# A minibinder against a YCII-related domain

A methionine on an accessible β-strand marked the middle of the site on the target, a YCII-related domain-containing protein from Smittium culicis.

Target sequence: MTVKNPTKFLVYIENKRDQKAIQALNVIREQHLVSAKNAQKNDIISLRSEMLDKNGKVIANSFVCFLESVEEIKSFLTRDIYYKMGVWDFNTLKITEI

Starting 79-residue minibinder: EEERRRREERERRLRELRPILFFILKNDKSLGGEKLSDDQKEELFETYVSKGLSDIDEDGFIIIIVEDVKELVREILSQ

Here is the predicted structure of the unmutated complex.
Amino acid sequence: MTVKNPTKFLVYIENKRDQKAIQALNVIREQHLVSAKNAQKNDIISLRSEMLDKNGKVIANSFVCFLESVEEIKSFLTRDIYYKMGVWDFNTLKITEI
Amino acid sequence: EEERRRREERERRLRELRPILFFILKNDKSLGGEKLSDDQKEELFETYVSKGLSDIDEDGFIIIIVEDVKELVREILSQ
Repeated sequence: MTVKNPTKFLVYIENKRDQKAIQALNVIREQHLVSAKNAQKNDIISLRSEMLDKNGKVIANSFVCFLESVEEIKSFLTRDIYYKMGVWDFNTLKITEI
Repeated sequence: EEERRRREERERRLRELRPILFFILKNDKSLGGEKLSDDQKEELFETYVSKGLSDIDEDGFIIIIVEDVKELVREILSQ
């Protein structure tokens, strides 16, 4: 039996700024928060954050994750409803091993 | 002793903010964090925590208001 030590990554991604993406975010944020909390309970995510502008609008997310590779992190993110519904701007994605 | 223990545990959990704040400072050029020295980034983190600008709930969720970080950058650079 082989035990793997998962690698710790910091993930940062901004939301798209157009009105369609903002409206989608408002509709589905609670669903995303439930799935992120479940990922946290399953030890995929150790810390999750929302970045807000001064008006309380969520403009970015950051995660501390335990996955094996950047490829697995991208796979995890693309299964999220924020990706599926066009909330996240994947051109802004930053992933750093920590 | 009970109150001290709770405060120390909260402070330990708040240390998990450090890599998030440093990452934001490094990667969001609108904040001006590239102008900060390593010592100034550490000062920003300690000030952020000491002012209670964020808390970590028991599930490890944090809210960060980006303007709070910008204001701290401005304050430190003005020193």

Nothing was measured in a laboratory: every structure and outcome was a computer prediction. The binder's strand ran alongside target residues 48–52, which included that methionine, M51, while its first helix lay across the neighbouring sheet. Each variant was made from the template, the best design so far.

## The strand and first helix

The binder mutation I64D was predicted to bind far worse. I64 had rested on target M51 and made backbone hydrogen bonds with E50 and L52. The variant could not be placed reliably, but burying a charge beside M51 was a plausible cause.

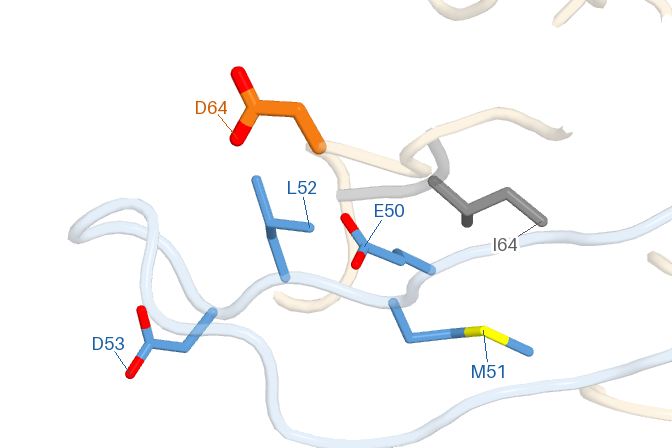
I64D laid onto the template's pose, with the old side chain gray, the new one orange and target E50, M51, L52 and D53 blue. Throughout, dashed lines are the polar contacts of just the one model drawn; the text goes by what most predictions agree on, which may be fewer bonds.

F23M, in the helix, was predicted to bind better and became the template. Methionine kept phenylalanine's contacts with target L10 and Y12 but left K94 and T96, while binder N27 gained Y12. A flexible side chain may have fitted this patch more comfortably.

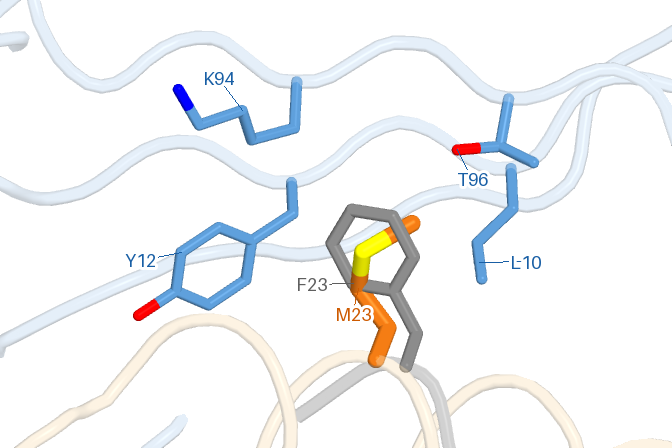
F23M beside target L10, Y12, K94 and T96.

Together, the helix mutations I20W and N27V made predicted binding far worse. Tryptophan kept target L47 and added S49, while valine exchanged Y12 for L10. Binder M23 also lost Y12. Crowding may have shifted the helix, though neither mutation was tested alone.

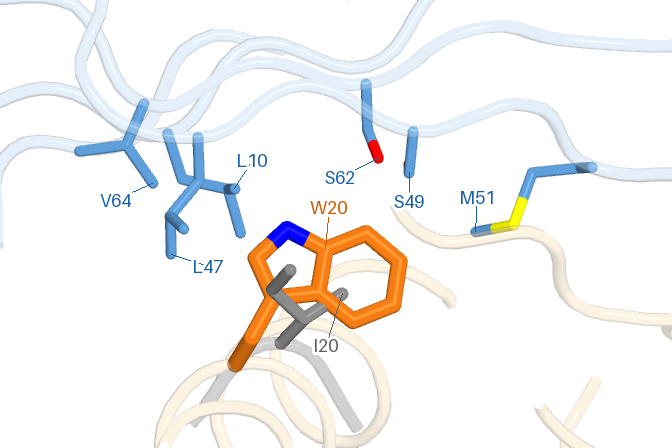
I20W near target L47 and S49, with the old binder laid onto the new pose.

## The loop and the surroundings of M51

A variant carrying D59A and G60A, in the loop before the strand, was predicted to bind far worse. D59 had formed a salt bridge with target K37 and a backbone hydrogen bond to Q40, and G60 had paired with the R48 backbone. No dependable pose emerged, so the loss of charge or of glycine's flexibility remained only possible explanations.

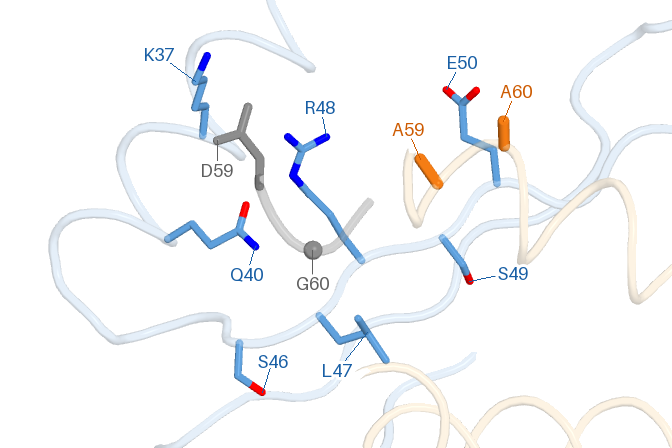
D59A and G60A laid onto the template's pose near target K37, Q40 and R48.

Combining L17S in the helix with I64V in the strand gave worse predicted binding. L17 had lacked a steady target contact, and serine only grazed L47. Valine preserved isoleucine's contacts, while the binder's loop rearranged and brought D57 near the similarly charged target E50. The contacts implicated neither mutation clearly.

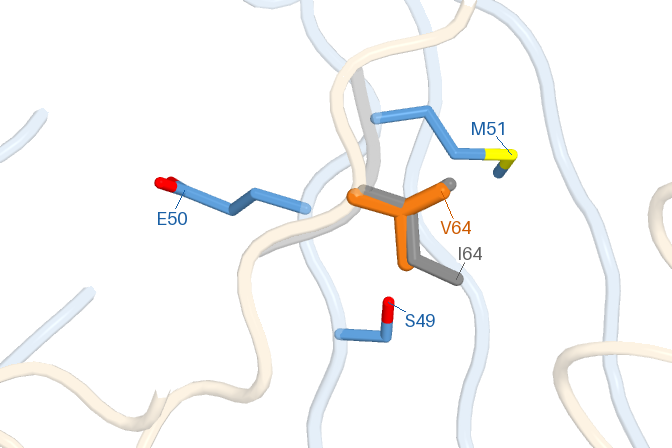
I64V beside target S49, E50 and M51.

With I24V and V66I, on separate helices, the design was predicted to bind about as well as the template. Both positions still met target M51, although residue 66 lost I59. This surface apparently tolerated small changes in hydrophobic shape.

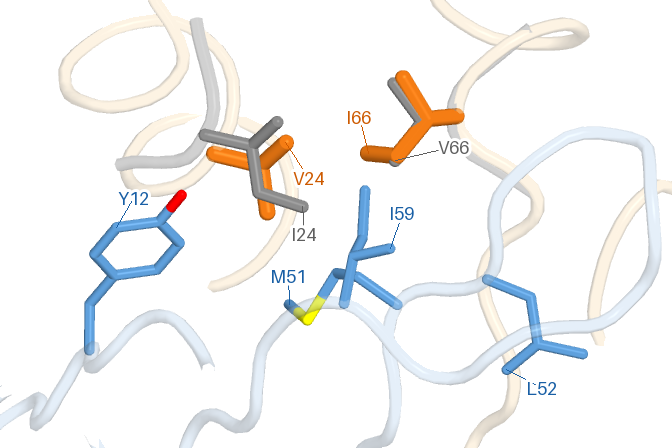
V66I and I24V among target Y12, M51, L52 and I59.

F61Y, on the strand, left predicted binding essentially unchanged. The ring stayed against target R48 and E50, left S49 and gained hydrogen bonds to R29 and E50. Such bonds may only repay the cost of removing water from polar groups.

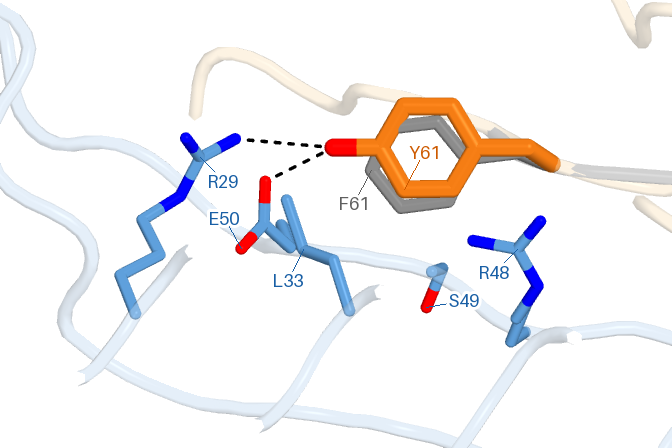
F61Y beside target R29, R48, S49 and E50.

The V66R variant was predicted to bind much like the template. Arginine retained valine's contacts with target M51 and I59 and its backbone bond to L52, perhaps because its hydrocarbon stem could stand in for valine.

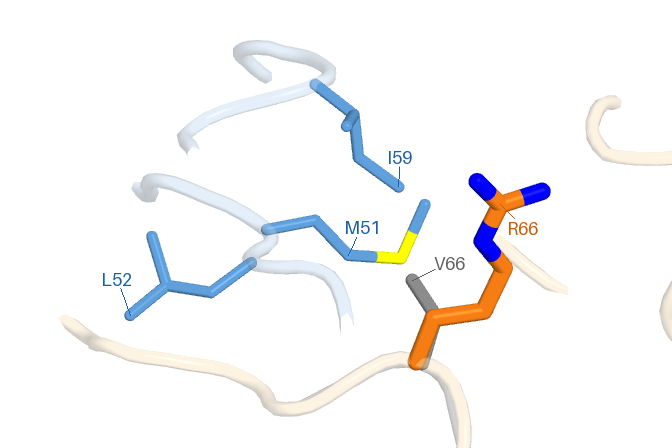
V66R against target M51, L52 and I59.

I24Y made no appreciable difference to predicted binding. Isoleucine had touched only target M51, whereas tyrosine also reached Y12 and hydrogen-bonded to S49 and S62. Binder I64 lost its M51 contact, possibly offsetting these additions.

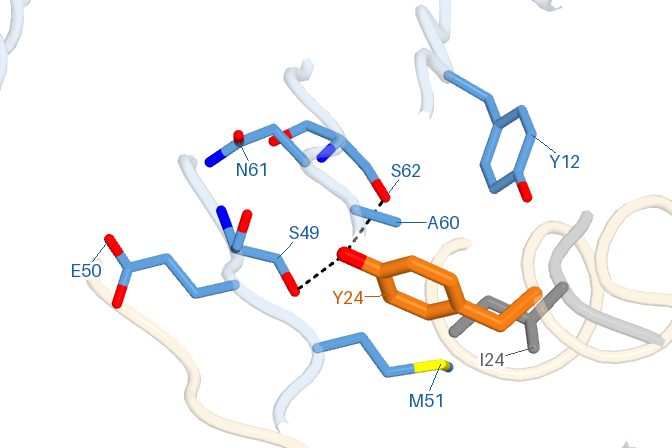
I24Y among target Y12, S49, M51 and S62.

## Along the paired strands

I62P was predicted to bind worse. Isoleucine had paired with the backbones of target R48 and E50. Proline still touched L47 and made a hydrogen bond to S49, but that pairing vanished, as did the bond from binder G60 to R48. Proline lacks an amide hydrogen and constrains the backbone, which probably disrupted the strand.

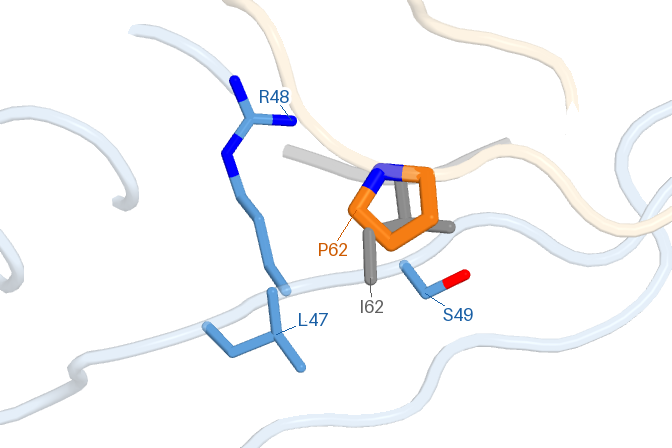
I62P beside target L47, R48 and S49.

Predicted binding held steady with F61V. Valine met target R48, S49 and E50 as phenylalanine had, suggesting that the ring was dispensable. The binder loop's backbone bonds to Q40 and R48 disappeared without evident cost.

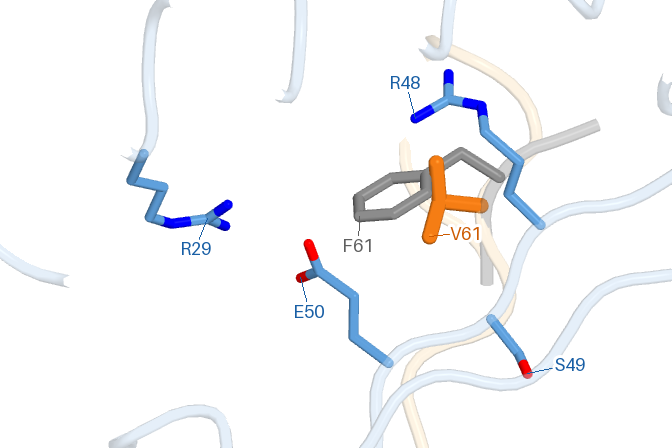
F61V beside target R48, S49 and E50.

For I63E, predicted binding was about the same. Glutamate preserved the contact with target L52 while sitting near the negative E50. Exposure to water may have softened the repulsion.

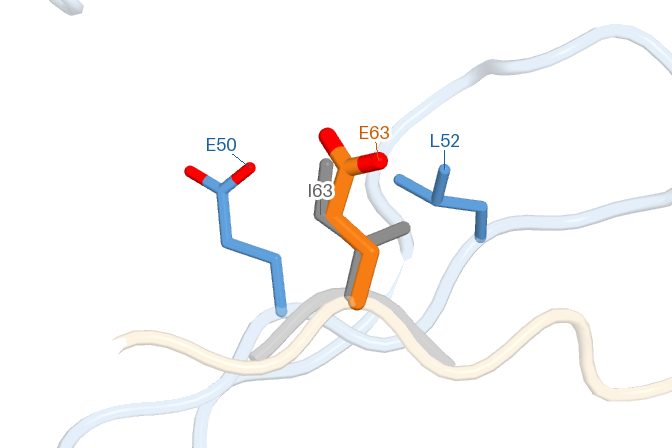
I63E near target E50 and L52.

The F61N variant was predicted to bind on a par with the template. Asparagine gave up packing against target S49 and E50 but stayed on R48 and hydrogen-bonded to it. This position seemed to accept polar and nonpolar residues alike.

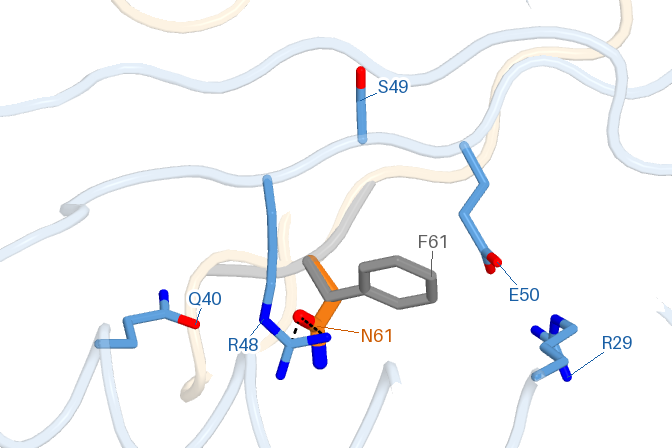
F61N near target R48, S49 and E50.

I62V had little effect on predicted binding. The shorter side chain lost target L47 but kept S49 and the backbone bonds to R48 and E50. Set against proline, this suggested that strand pairing mattered more here than reaching L47.

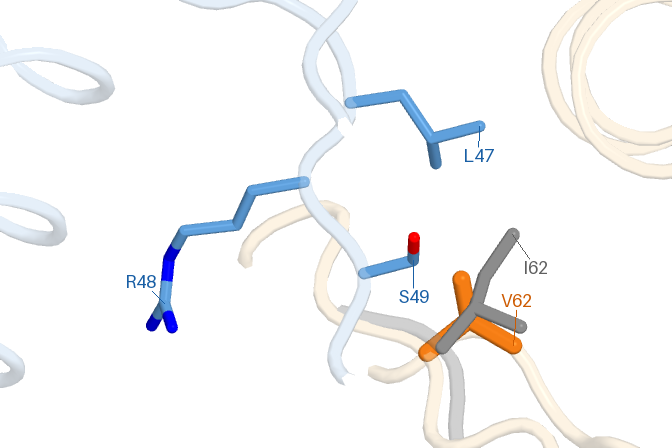
I62V beside target L47, R48 and S49.

## The helix face and the interface rim

The helix mutation I20H was predicted to bind about equally well. Histidine kept isoleucine's contact with target L47 and added hydrogen bonds to S49 and S62, while binder I62 lost L47. The new polar contacts brought no apparent net benefit.

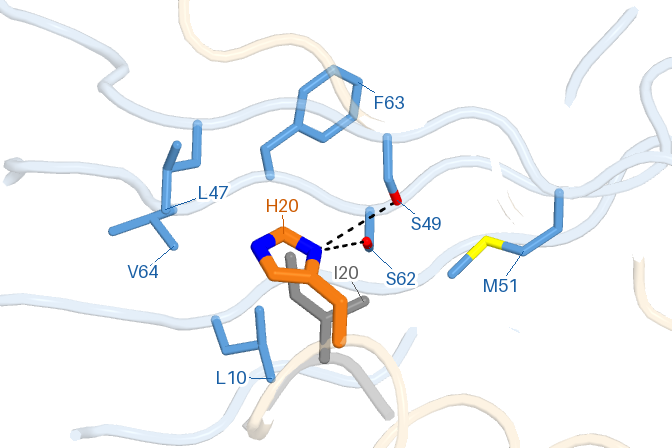
I20H among target L47, S49 and S62.

With I20M, predicted binding was better, and the mutation was carried forward. Methionine reached beyond target L47 to L10, S62 and F63, and binder E16 gained contacts with S46 and V64. A flexible, nonpolar chain probably suited this largely hydrophobic patch better than a branched chain or rigid ring.

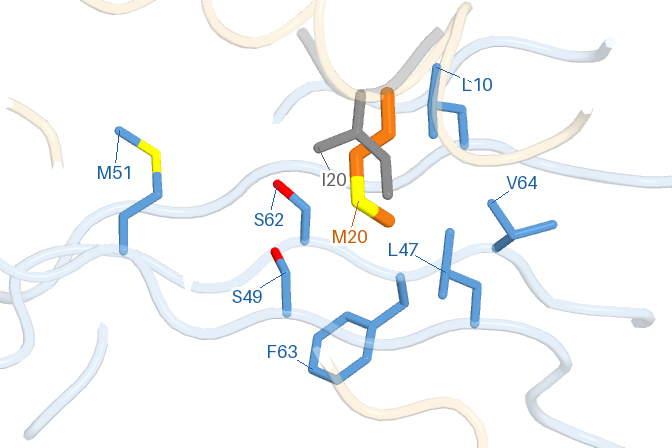
I20M among target L10, L47, S62 and F63.

D28N, in the loop after the helix, combined with F61Y was predicted to bind better, and both entered the template. Residue 28 only brushed the target before and after, while Y61 hydrogen-bonded to target R29 and E50 and touched L33. F61Y alone had been neutral on an earlier template, so removing a negative charge near target E14 may have helped, but D28N was never tested alone.

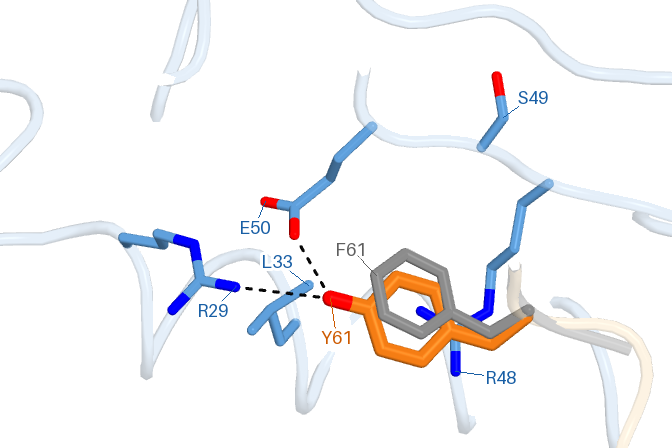
F61Y among target R29, L33, R48 and E50.

Pairing P19Y in the helix with D59F in the loop led to worse predicted binding. Tyrosine settled against target I98, which proline had only skimmed, and residue 59 remained in marginal contact with Q40. These contacts did not explain the decline.

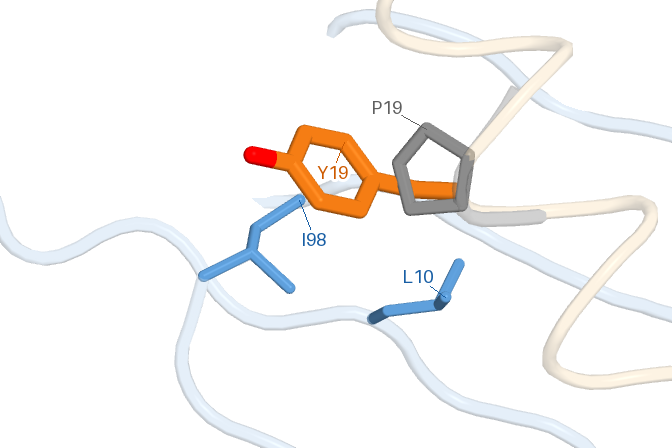
P19Y near target L10 and I98.

## The whole interface

The best design carried I20M, F23M, D28N and F61Y. It had a confidently modelled interface and was predicted to bind far better than the starting design.

Final sequence: EEERRRREERERRLRELRPMLFMILKNNKSLGGEKLSDDQKEELFETYVSKGLSDIDEDGYIIIIVEDVKELVREILSQ

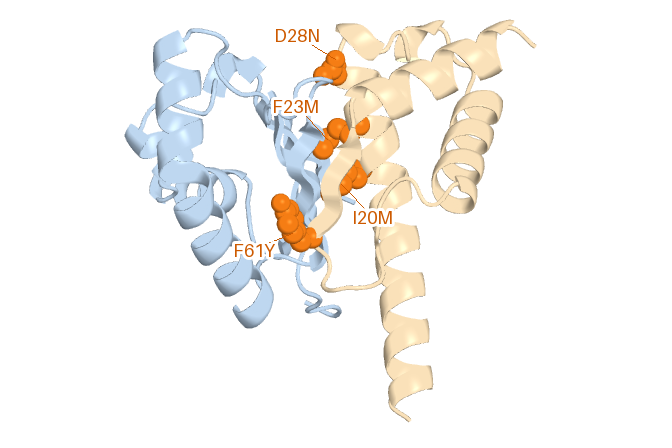
The final complex, with the target pale blue, the binder pale orange and side chains that differ from the start as orange spheres.

The predictions favored a binder strand whose backbone paired with target R48, E50 and L52, with isoleucine or valine at position 62 and isoleucine at 64 against M51. On the helix, they favored flexible, nonpolar methionines at 20 and 23, covering target L10, Y12, L47 and F63. Neutral N28 and Y61 were favored as a pair.

Binder positions 24, 61, 63 and 66 tolerated varied side chains, and extra hydrogen bonds alone did not ensure better predicted binding. The clearest choices to avoid were aspartate at 64 and proline at 62. The predictions also disfavored I20W with N27V, D59A with G60A, L17S with I64V, and P19Y with D59F, each judged only as a pair.